Substitutions in a minibinder against a carboxymuconolactone decarboxylase family protein

A protein surface that mixes greasy side chains with charged ones poses a chemical problem: a partner must cover the nonpolar parts without stranding the charges away from water. The target here, a carboxymuconolactone decarboxylase family protein from Mycobacteriales, offered such a site, built mostly from helices. All structures and outcomes below were computed, and none was tested at the bench.

Target sequence: MEILRSVKENVILKDEIENIAPFDDSKGNEHLMRLSPLPEADWDDQVRMSLRGMLPRERQNPEGAGPALSTLVNHPELTRDFLIFSTRMLYRNSLPPRLRELAILRVATRRNCAYEKTHHIIIAQEEAGLTPAEIESAMRGEALVEPDITVLRAVEELEVDSIVSDETWAALSEYFDKRQLMDFVFTVGCYGLMAMAFNSFGIEPDHESE

Starting binder, 65 residues: MSAEERQRDLEAFYEVIGNGGENELYTLELEEVSSSSGEEELVPVPVPKDEEALRILLRLVRLMF

Modelled complex:
């Protein structure tokens, strides 16, 4: 809910930003929408089964589900399996929320996933207690204190080498137990997978979820 | 998938996003749908208890990625 207050306070600044430039930060190389939201007319019982338990009846449509879910349900069975895993990684993660969000912010930035960046800036501020300065530093892969430094280093190594080095693993193990070490690696992998899918499919950030 | 397996799948999902089913924000109602095999199946539909609960639920669903 702090996001709604922030938006209200920044109304004038928002208008000035929108008026600064007909500027596309994608440099003319926007991710083309390759898969569109499943049309409401095609929302059948298989789609409803894949999203079971998530949406009230009157929201079981593209507008109610938003751009991510409504696109993913082009493949209902895959979507259900993915949702079980991804929601566990977000809501039942054994990492401290602050450290989880540092890792996700860095993955989203390295993978250039606007959807993940937009949403996890909100979650980092509202749920994980990160300051705007900490969020910006995490996105650049920078931190001033432990364990933040070691966490971000491990994300970089996973993104570059697909393995955490022996030295970084030993450092992580001073902060994390076995379950947390597993959740850390799987968090980075989950959001890397998600970024590849969302970028490749051309899923845009959900501006109405602010 | 057996009925017990479907129920465990549903409970796992709700446990992840909530208190393992119904909670202070919503109740669950069952709706019949036809499976790909033509069998009738029951799927839960969350019914928010008020407009604030609806807003919170939709926000959680929208931000789950």
């Amino acid at each position: 809910m702090e996001i709604l207050r922030s938006v209200k306070e920044n109304v004038i600044l928002k208008d000035e930003i929108e008026n600064i430039a007909p500027f596309d930060d994608s440099k003319g190389n926007e991710h083309l929408m390759r898969l569109s939201p499943l049309p409401e007319a095609d929302w059948d019982d298989q789609v409803r089964m894949s999203l079971r338990g998530m949406l009230p009846r009157e929201r079981q449509n593209p507008e109610g589900a938003g751009p991510a879910l409504s696109t993913l349900v082009n493949h209902p069975e895959l979507t259900r399996d993915f949702l079980i895993f991804s929601t566990r990684m977000l809501y039942r993660n054994s990492l401290p929320p602050r450290l989880r969000e540092l890792a996700i912010l860095r993955v989203a930035t390295r993978r250039n996933c606007a959807y993940e960046k937009t949403h996890h800036i909100i979650i980092a501020q509202e749920e994980a207690g990160l300051t705007p300065a900490e969020i910006e530093s995490a996105m650049r892969g920078e931190a001033l204190v432990e364990p933040d430094i070691t966490v971000l280093r491990a994300v970089e190594e996973l993104e570059v080498d697909s393995i955490v080095s022996d030295e970084t693993w030993a450092a992580l193990s001073e902060y994390f137990d076995k379950r947390q070490l597993m959740d850390f690696v799987f968090t980075v992998g989950c959001y890397g997978l998600m970024a590849m899918a969302f970028n490749s499919f051309g899923i845009e950030p959900d501006h109405e979820s602010e | 998938m057996s009925a017990e397996e479907r129920q465990r799948d549903l409970e796992a999902f709700y446990e992840v996003i909530g208190n393992g089913g119904e909670n202070e924000l919503y109740t669950l109602e069952l709706e019949e749908v036809s499976s790909s095999s033509g069998e009738e199946e029951l799927v839960p539909v969350p019914v928010p208890k008020d407009e604030e609960a609806l807003r919170i639920l939709l926000r959680l669903v929208r931000l789950m990625f």

The binder met the target with two helices, two strands and a short C-terminal tail. Substitutions always refer to the binder. Each mutant was made from, and compared with, the best design so far, and its substitutions were carried forward only where stated.

My guess from the modelling was that L60R with R62E weakened binding. In the binder's second helix, Leu60 had rested against target Tyr91, and Arg62 had formed a salt bridge with target Asp206. Adding one charge and reversing another may have disturbed this region, but the mutant could not be placed reliably, so the cause remained open.

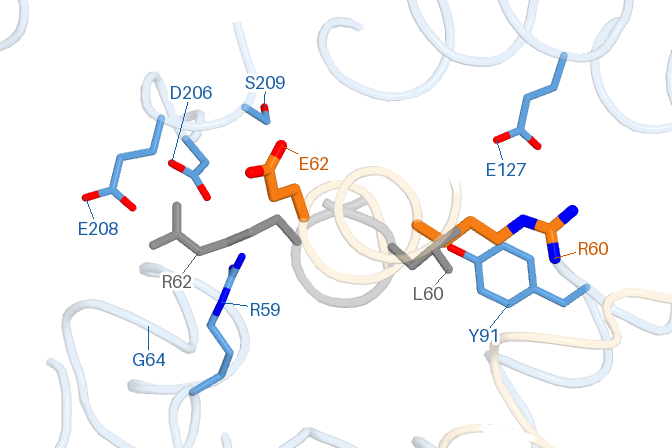
R62E and L60R near target Tyr91, Asp206 and Glu208, with old side chains in gray, new ones in orange and target residues in blue. Only one of the repeated predictions is pictured each time, with dashes for its possible hydrogen bonds; the discussion ignores those that don't recur across predictions.

The Y14H, S36H and P46I substitutions greatly reduced predicted affinity. Binder Pro46 had nestled against the target loop from Gly53 to Pro56, binder Tyr14 had touched target Gly53, and binder Ser36 had been peripheral. A branched isoleucine might fit that loop less well than a compact proline ring, although no trustworthy complex emerged to show it.

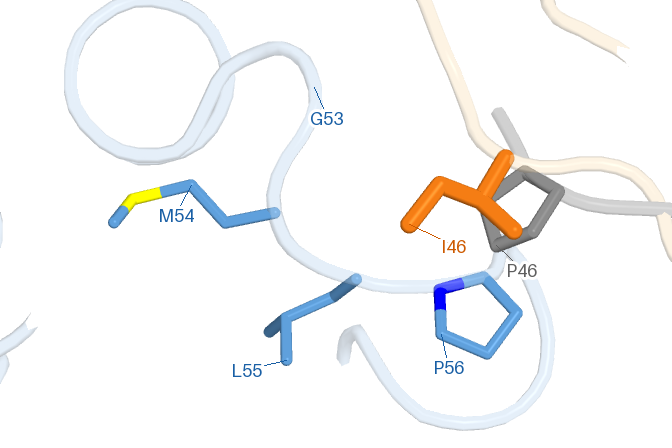
P46I beside target Gly53, Met54, Leu55 and Pro56.

In the L10K, P44W and M64L variant, the binder's modelled hold on the target was much stronger, and its pose shifted. Binder Leu10 had hardly reached the target, whereas Lys10 lay against target Tyr91 and paired with target Glu127. Lysine suits such a spot because it carries a charge at the end of a hydrocarbon stem. Binder Trp44 lost the proline's contacts with target Arg52 and Gly53, while binder Leu64 kept target Met54, Thr87 and Tyr91 but let go of Leu83. Binder Gln7 and Phe13 also gained contact with target Tyr91. No substitution could be credited alone, and all three were carried forward.

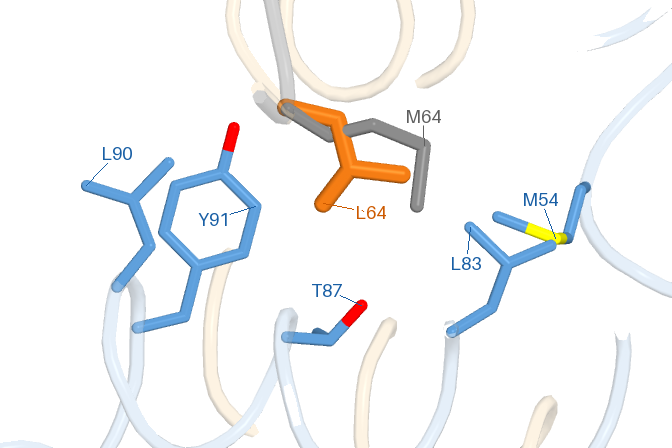
M64L among target Met54, Leu83, Thr87, Leu90 and Tyr91.

For mutant Y14W with F65Y, predicted binding was diminished. Binder Phe65 had occupied a largely nonpolar pocket including target Leu69, Leu72, Phe82, Met194 and Phe198. Tyrosine gained a hydrogen bond to target Ser86 but lost much of that lining, suggesting that its hydroxyl displaced the ring. Binder Trp14 also gave up the tyrosine's contact with target Ile84.

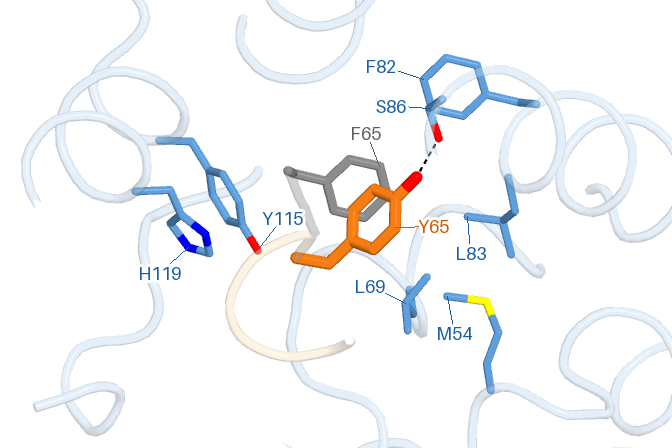
F65Y near target Leu69, Phe82, Ser86 and Tyr115, with the old binder laid onto the new pose.

As far as computed binding went, Q7I, F13M and L64T together were highly detrimental. Binder Ile7 could not make glutamine's hydrogen bond to the backbone of target Tyr91. Binder Met13 lost target Thr87, and the shorter, more polar Thr64 retained only target Met54. The common thread appeared to be poorer coverage of the target helix bearing Thr87 and Tyr91.

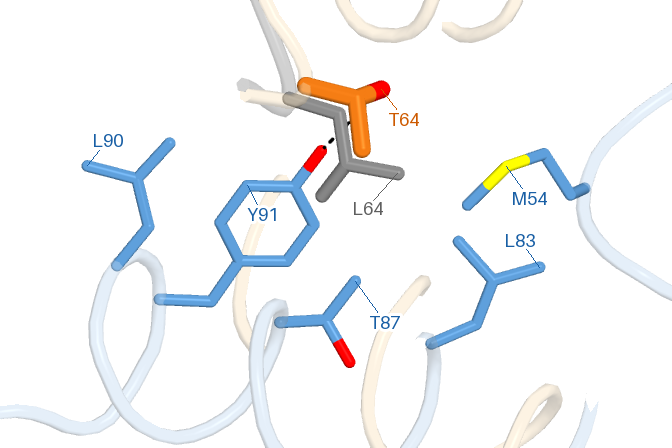
L64T beside target Met54, Thr87 and Tyr91.

The combination Y14W, I17V and F65W was worth a look, because it impaired predicted binding. Binder Trp65 kept most of the pocket contacts and added a hydrogen bond to target Ser86. Binder Val17 exchanged target Thr87 for Leu83 and Ile84, while binder Trp14 again lost target Ile84. The larger rings may have fitted less comfortably, but the contacts gave no clear explanation.

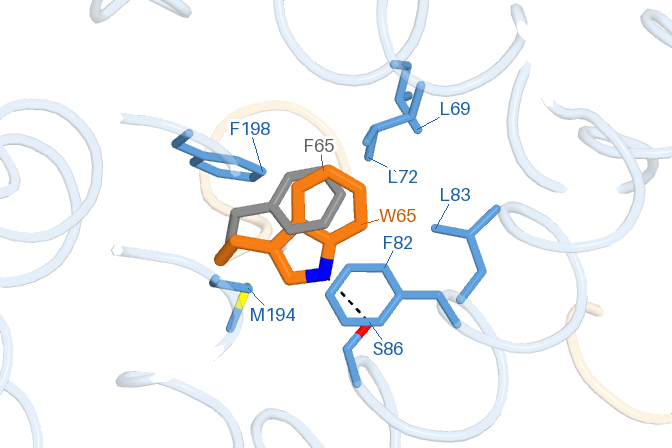
F65W among target Leu69, Leu72, Phe82, Ser86, Met194 and Phe198.

My reading of the prediction was that L58E with L63N left binding about unchanged. Binder Leu58 had leaned on target Pro56 and Arg59, and glutamate replaced that packing with a salt bridge to the same arginine, perhaps an even trade. Binder Asn63 still touched target Ile123, as leucine had.

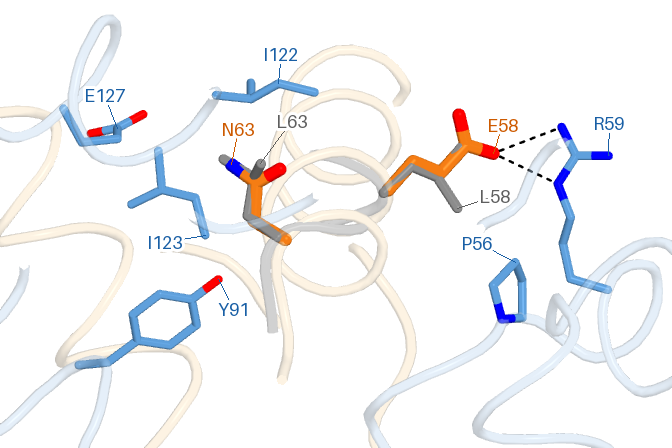
L63N and L58E near target Pro56, Arg59 and Ile123.

The R6H, R59Y and F65N substitutions sharply reduced expected affinity, leaving no dependable pose. Binder Arg6 and Arg59 had both paired with target Glu127, and their replacements are largely uncharged. Asparagine is also small and polar for the greasy pocket that binder Phe65 had filled. Either kind of loss could have mattered.

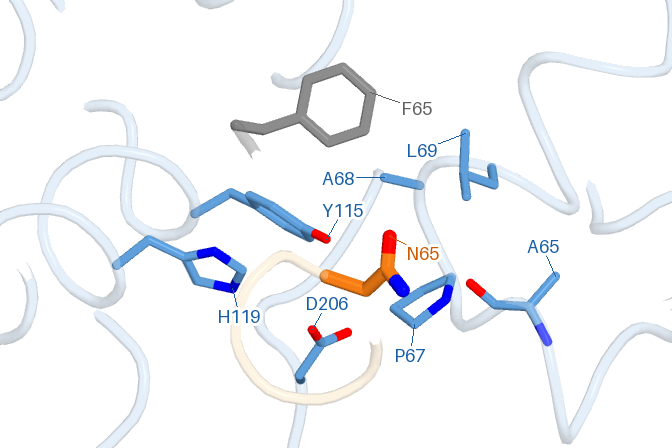
F65N near target Ala68, Leu69 and Tyr115, with the mutant laid onto the earlier design's pose.

In the K10L and S34R variant, the binder's predicted hold was weaker. Binder Leu10 still touched target Tyr91 but could not pair with Glu127, and binder Gln7 and Phe13 lost their contacts with that tyrosine. Binder Arg34 preserved the backbone hydrogen bond to target Asp45. The missing lysine was therefore the likelier cause, though it was not tested alone.

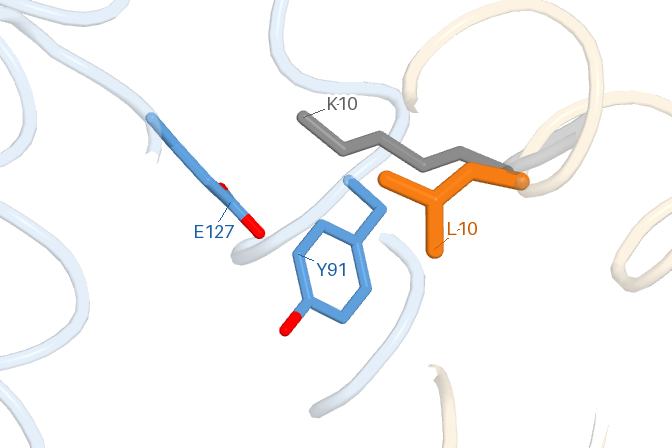
K10L beside target Tyr91 and Glu127.

For mutant Y14H with I17Y, computed binding was greatly diminished. Binder Tyr14 had spread across target Ile84, Thr87, Arg88 and Arg92, while binder Ile17 had sat against target Met54 and Thr87. Histidine offers less nonpolar surface at the first position, and tyrosine adds bulk and a hydroxyl at the second. Without a credible pose, both explanations stayed conjectural.

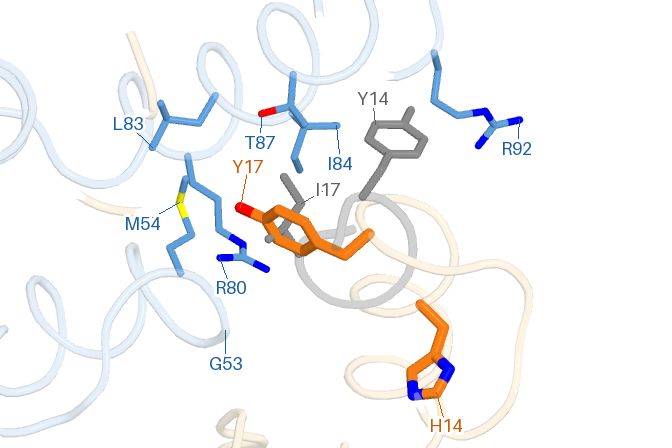
I17Y and Y14H near target Met54, Ile84, Thr87 and Arg92, with the mutant laid onto the earlier design's pose.

As far as predicted binding went, R59H with L60V was strongly detrimental. Binder His59 only grazed target Glu127, where arginine had made a salt bridge. Binder Val60 kept both the packing and the backbone hydrogen bond with target Tyr91. Elsewhere, binder Tyr26 and Val61 parted from target Gly53 and Met54, respectively. The interface may have loosened broadly, since the local changes hardly explained so large a drop.

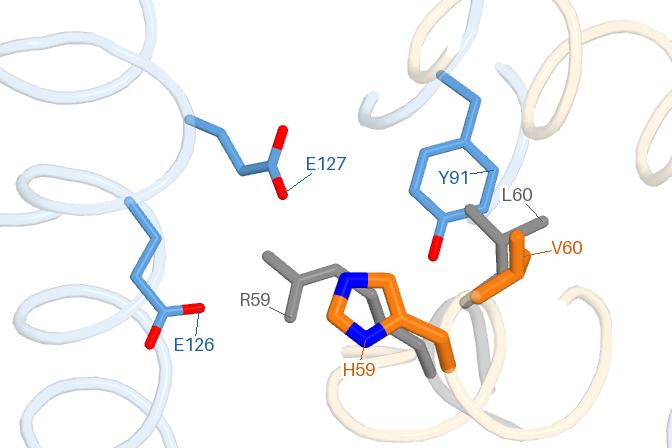
L60V and R59H beside target Tyr91, Glu126 and Glu127.

The pair F13H and E31Y deserved a look, because it severely impaired modelled binding. Binder Phe13 had bridged target Met54, Thr87 and Tyr91, but the more polar histidine found no lasting partner. Binder position 31 was marginal before and after. The pose shifted, bringing binder Glu24 and Leu25 onto target Tyr91 and removing binder Gln7 and Lys10 from it. Phenylalanine had plausibly helped to seat the first helix.

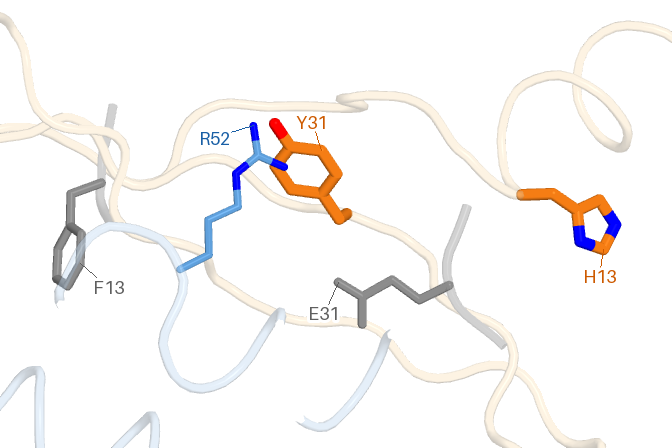
F13H and E31Y with target Arg52, the old binder laid onto the new pose.

My guess from the computed result was that S34T with L57G left binding much the same. Binder Thr34 kept the hydrogen bond to target Asp45, understandably for a bond made through the backbone. Binder Gly57 nearly lost leucine's contact with target Met54, but new contacts elsewhere, including binder Val16 and Pro46 against target Gly53, may have compensated.

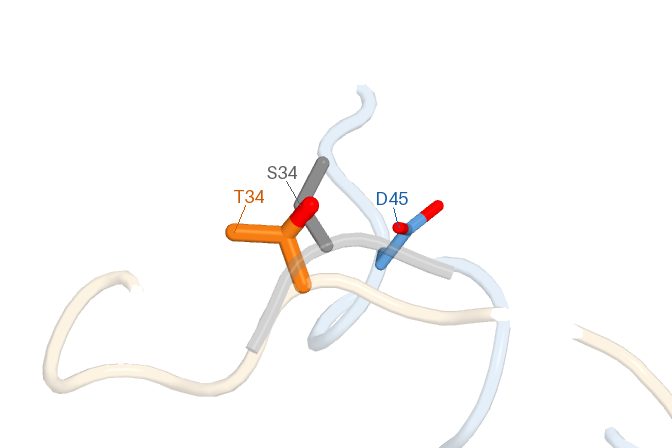
S34T beside target Asp45.

The R59A and R62P substitutions reduced predicted affinity. They removed the binder's salt bridges from those positions to target Glu127 and Glu208, although binder Pro62 kept a backbone hydrogen bond to target His119. Proline may also have strained the helix end, since in the adjoining tail Leu64 lost target Thr87 and Phe65 lost target Phe82.

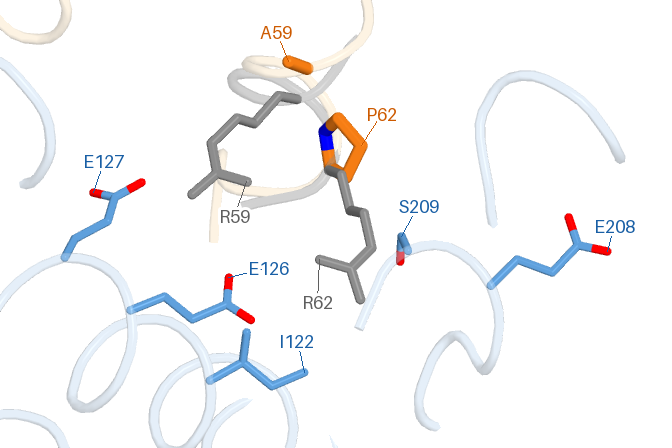
R62P and R59A near target Glu126, Glu127 and Glu208.

In the W44P and L57V variant, the binder's computed hold was stronger, and both substitutions were carried forward. Neither tryptophan nor proline at binder position 44 made persistent contact in this pose, and binder Val57 touched target Met54 as leucine had. Binder Ile17 traded target Thr87 for Gly53. These contacts did not explain the gain, which might have come from the binder's own conformation.

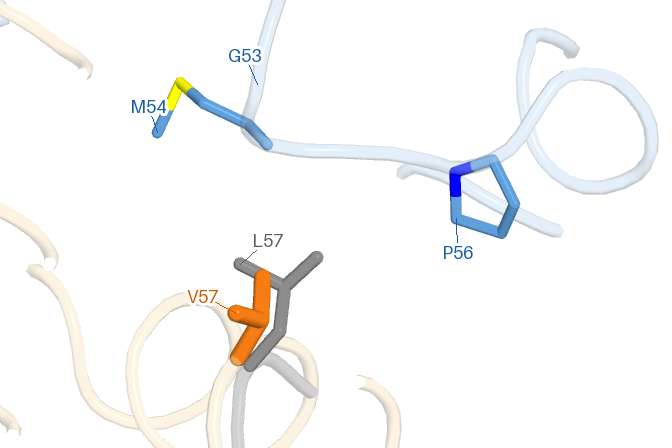
L57V near target Gly53, Met54 and Pro56.

For mutant G18A with L58W, predicted binding was enhanced, and both substitutions joined the best design so far. Binder Trp58 kept leucine's contact with target Arg59 and also reached target Leu55. A broad indole ring can lie against both an arginine and an aliphatic side chain. Binder Ala18, like glycine, only brushed target Ile84, but may have steadied its helix. Either could have outweighed the loss of target Met54 by binder Phe13 and Val57.

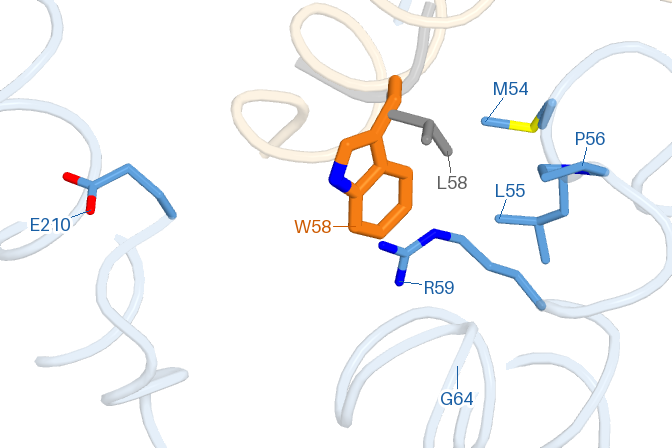
L58W near target Leu55, Pro56 and Arg59.

As far as modelled binding went, D9Y with Y26F was about neutral. Binder position 9 had no regular partner with either side chain. Binder Phe26 still lay against target Gly53 but lacked the hydroxyl to bond with its backbone, suggesting that this hydrogen bond had contributed little overall.

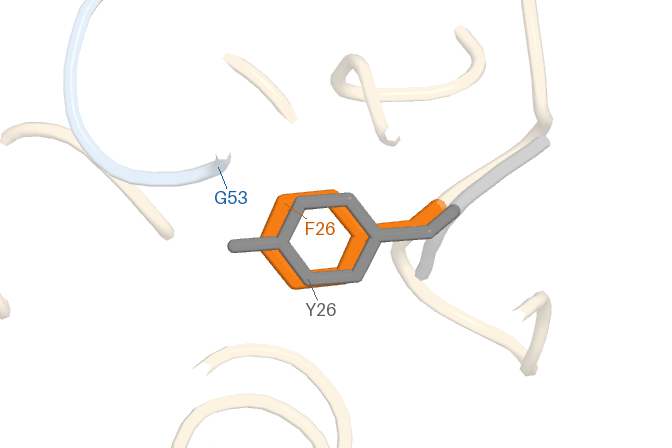
Y26F beside target Gly53.

The pair I17F and R62E merited a look, because it scarcely moved predicted binding. Binder Phe17 kept target Met54 and the backbone hydrogen bond to target Arg80, while exchanging target Gly53 for Leu83 and Ile84. Binder Glu62 lost arginine's contact with target Glu210, and binder Arg59 lost its salt bridge to target Glu127. Added nonpolar packing may have offset poorer charge matching.

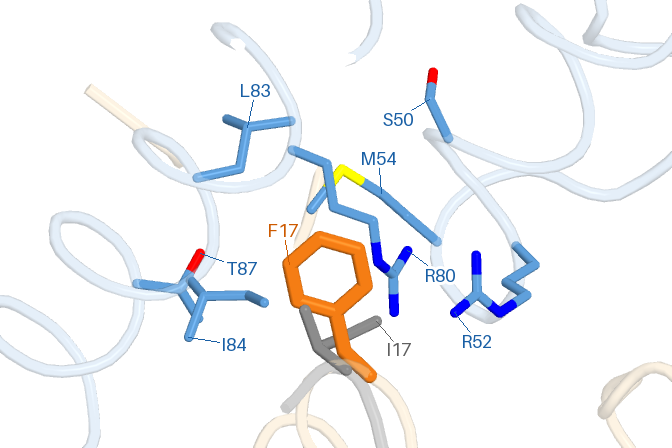
I17F among target Met54, Arg80, Leu83 and Ile84.

The best design overall was the G18A and L58W mutant, which differed from the start by L10K, G18A, L57V, L58W and M64L. It ranked far above the starting binder, with a confidently predicted interface.

Its sequence: MSAEERQRDKEAFYEVIANGGENELYTLELEEVSSSSGEEELVPVPVPKDEEALRIVWRLVRLLF

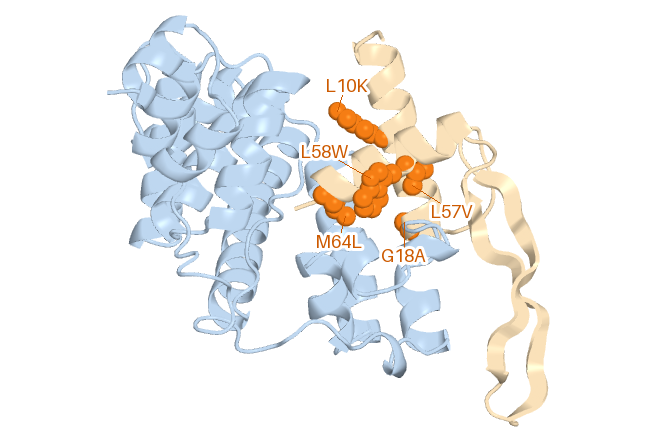
The whole final complex, with the target in pale blue, the binder in pale orange and side chains that differ from the start as orange spheres.

The predictions favored a binder that filled the target's nonpolar pocket around Leu69, Phe82 and Phe198 with phenylalanine at position 65. They also favored covering the target helix around Thr87 and Tyr91 with aromatic rings at binder positions 13 and 14 and leucines at 60 and 64. Near target Met54 and Leu55, the preferred binder residues were hydrophobic: isoleucine or perhaps phenylalanine at 17, and tryptophan at 58, which arrived together with alanine at 18. Positive side chains, binder Lys10 and Arg59, complemented the acidic patch at target Glu126 and Glu127.

The predictions disfavored mutants carrying histidine at binder position 13 or 14, tryptophan at 14, threonine at 64, or any tested replacement for Lys10, Arg59 or Phe65. Binder positions 9, 26, 34, 57 and 63 appeared more forgiving. Because every mutant combined substitutions, these preferences remained inferences, best supported where several mutants pointed the same way.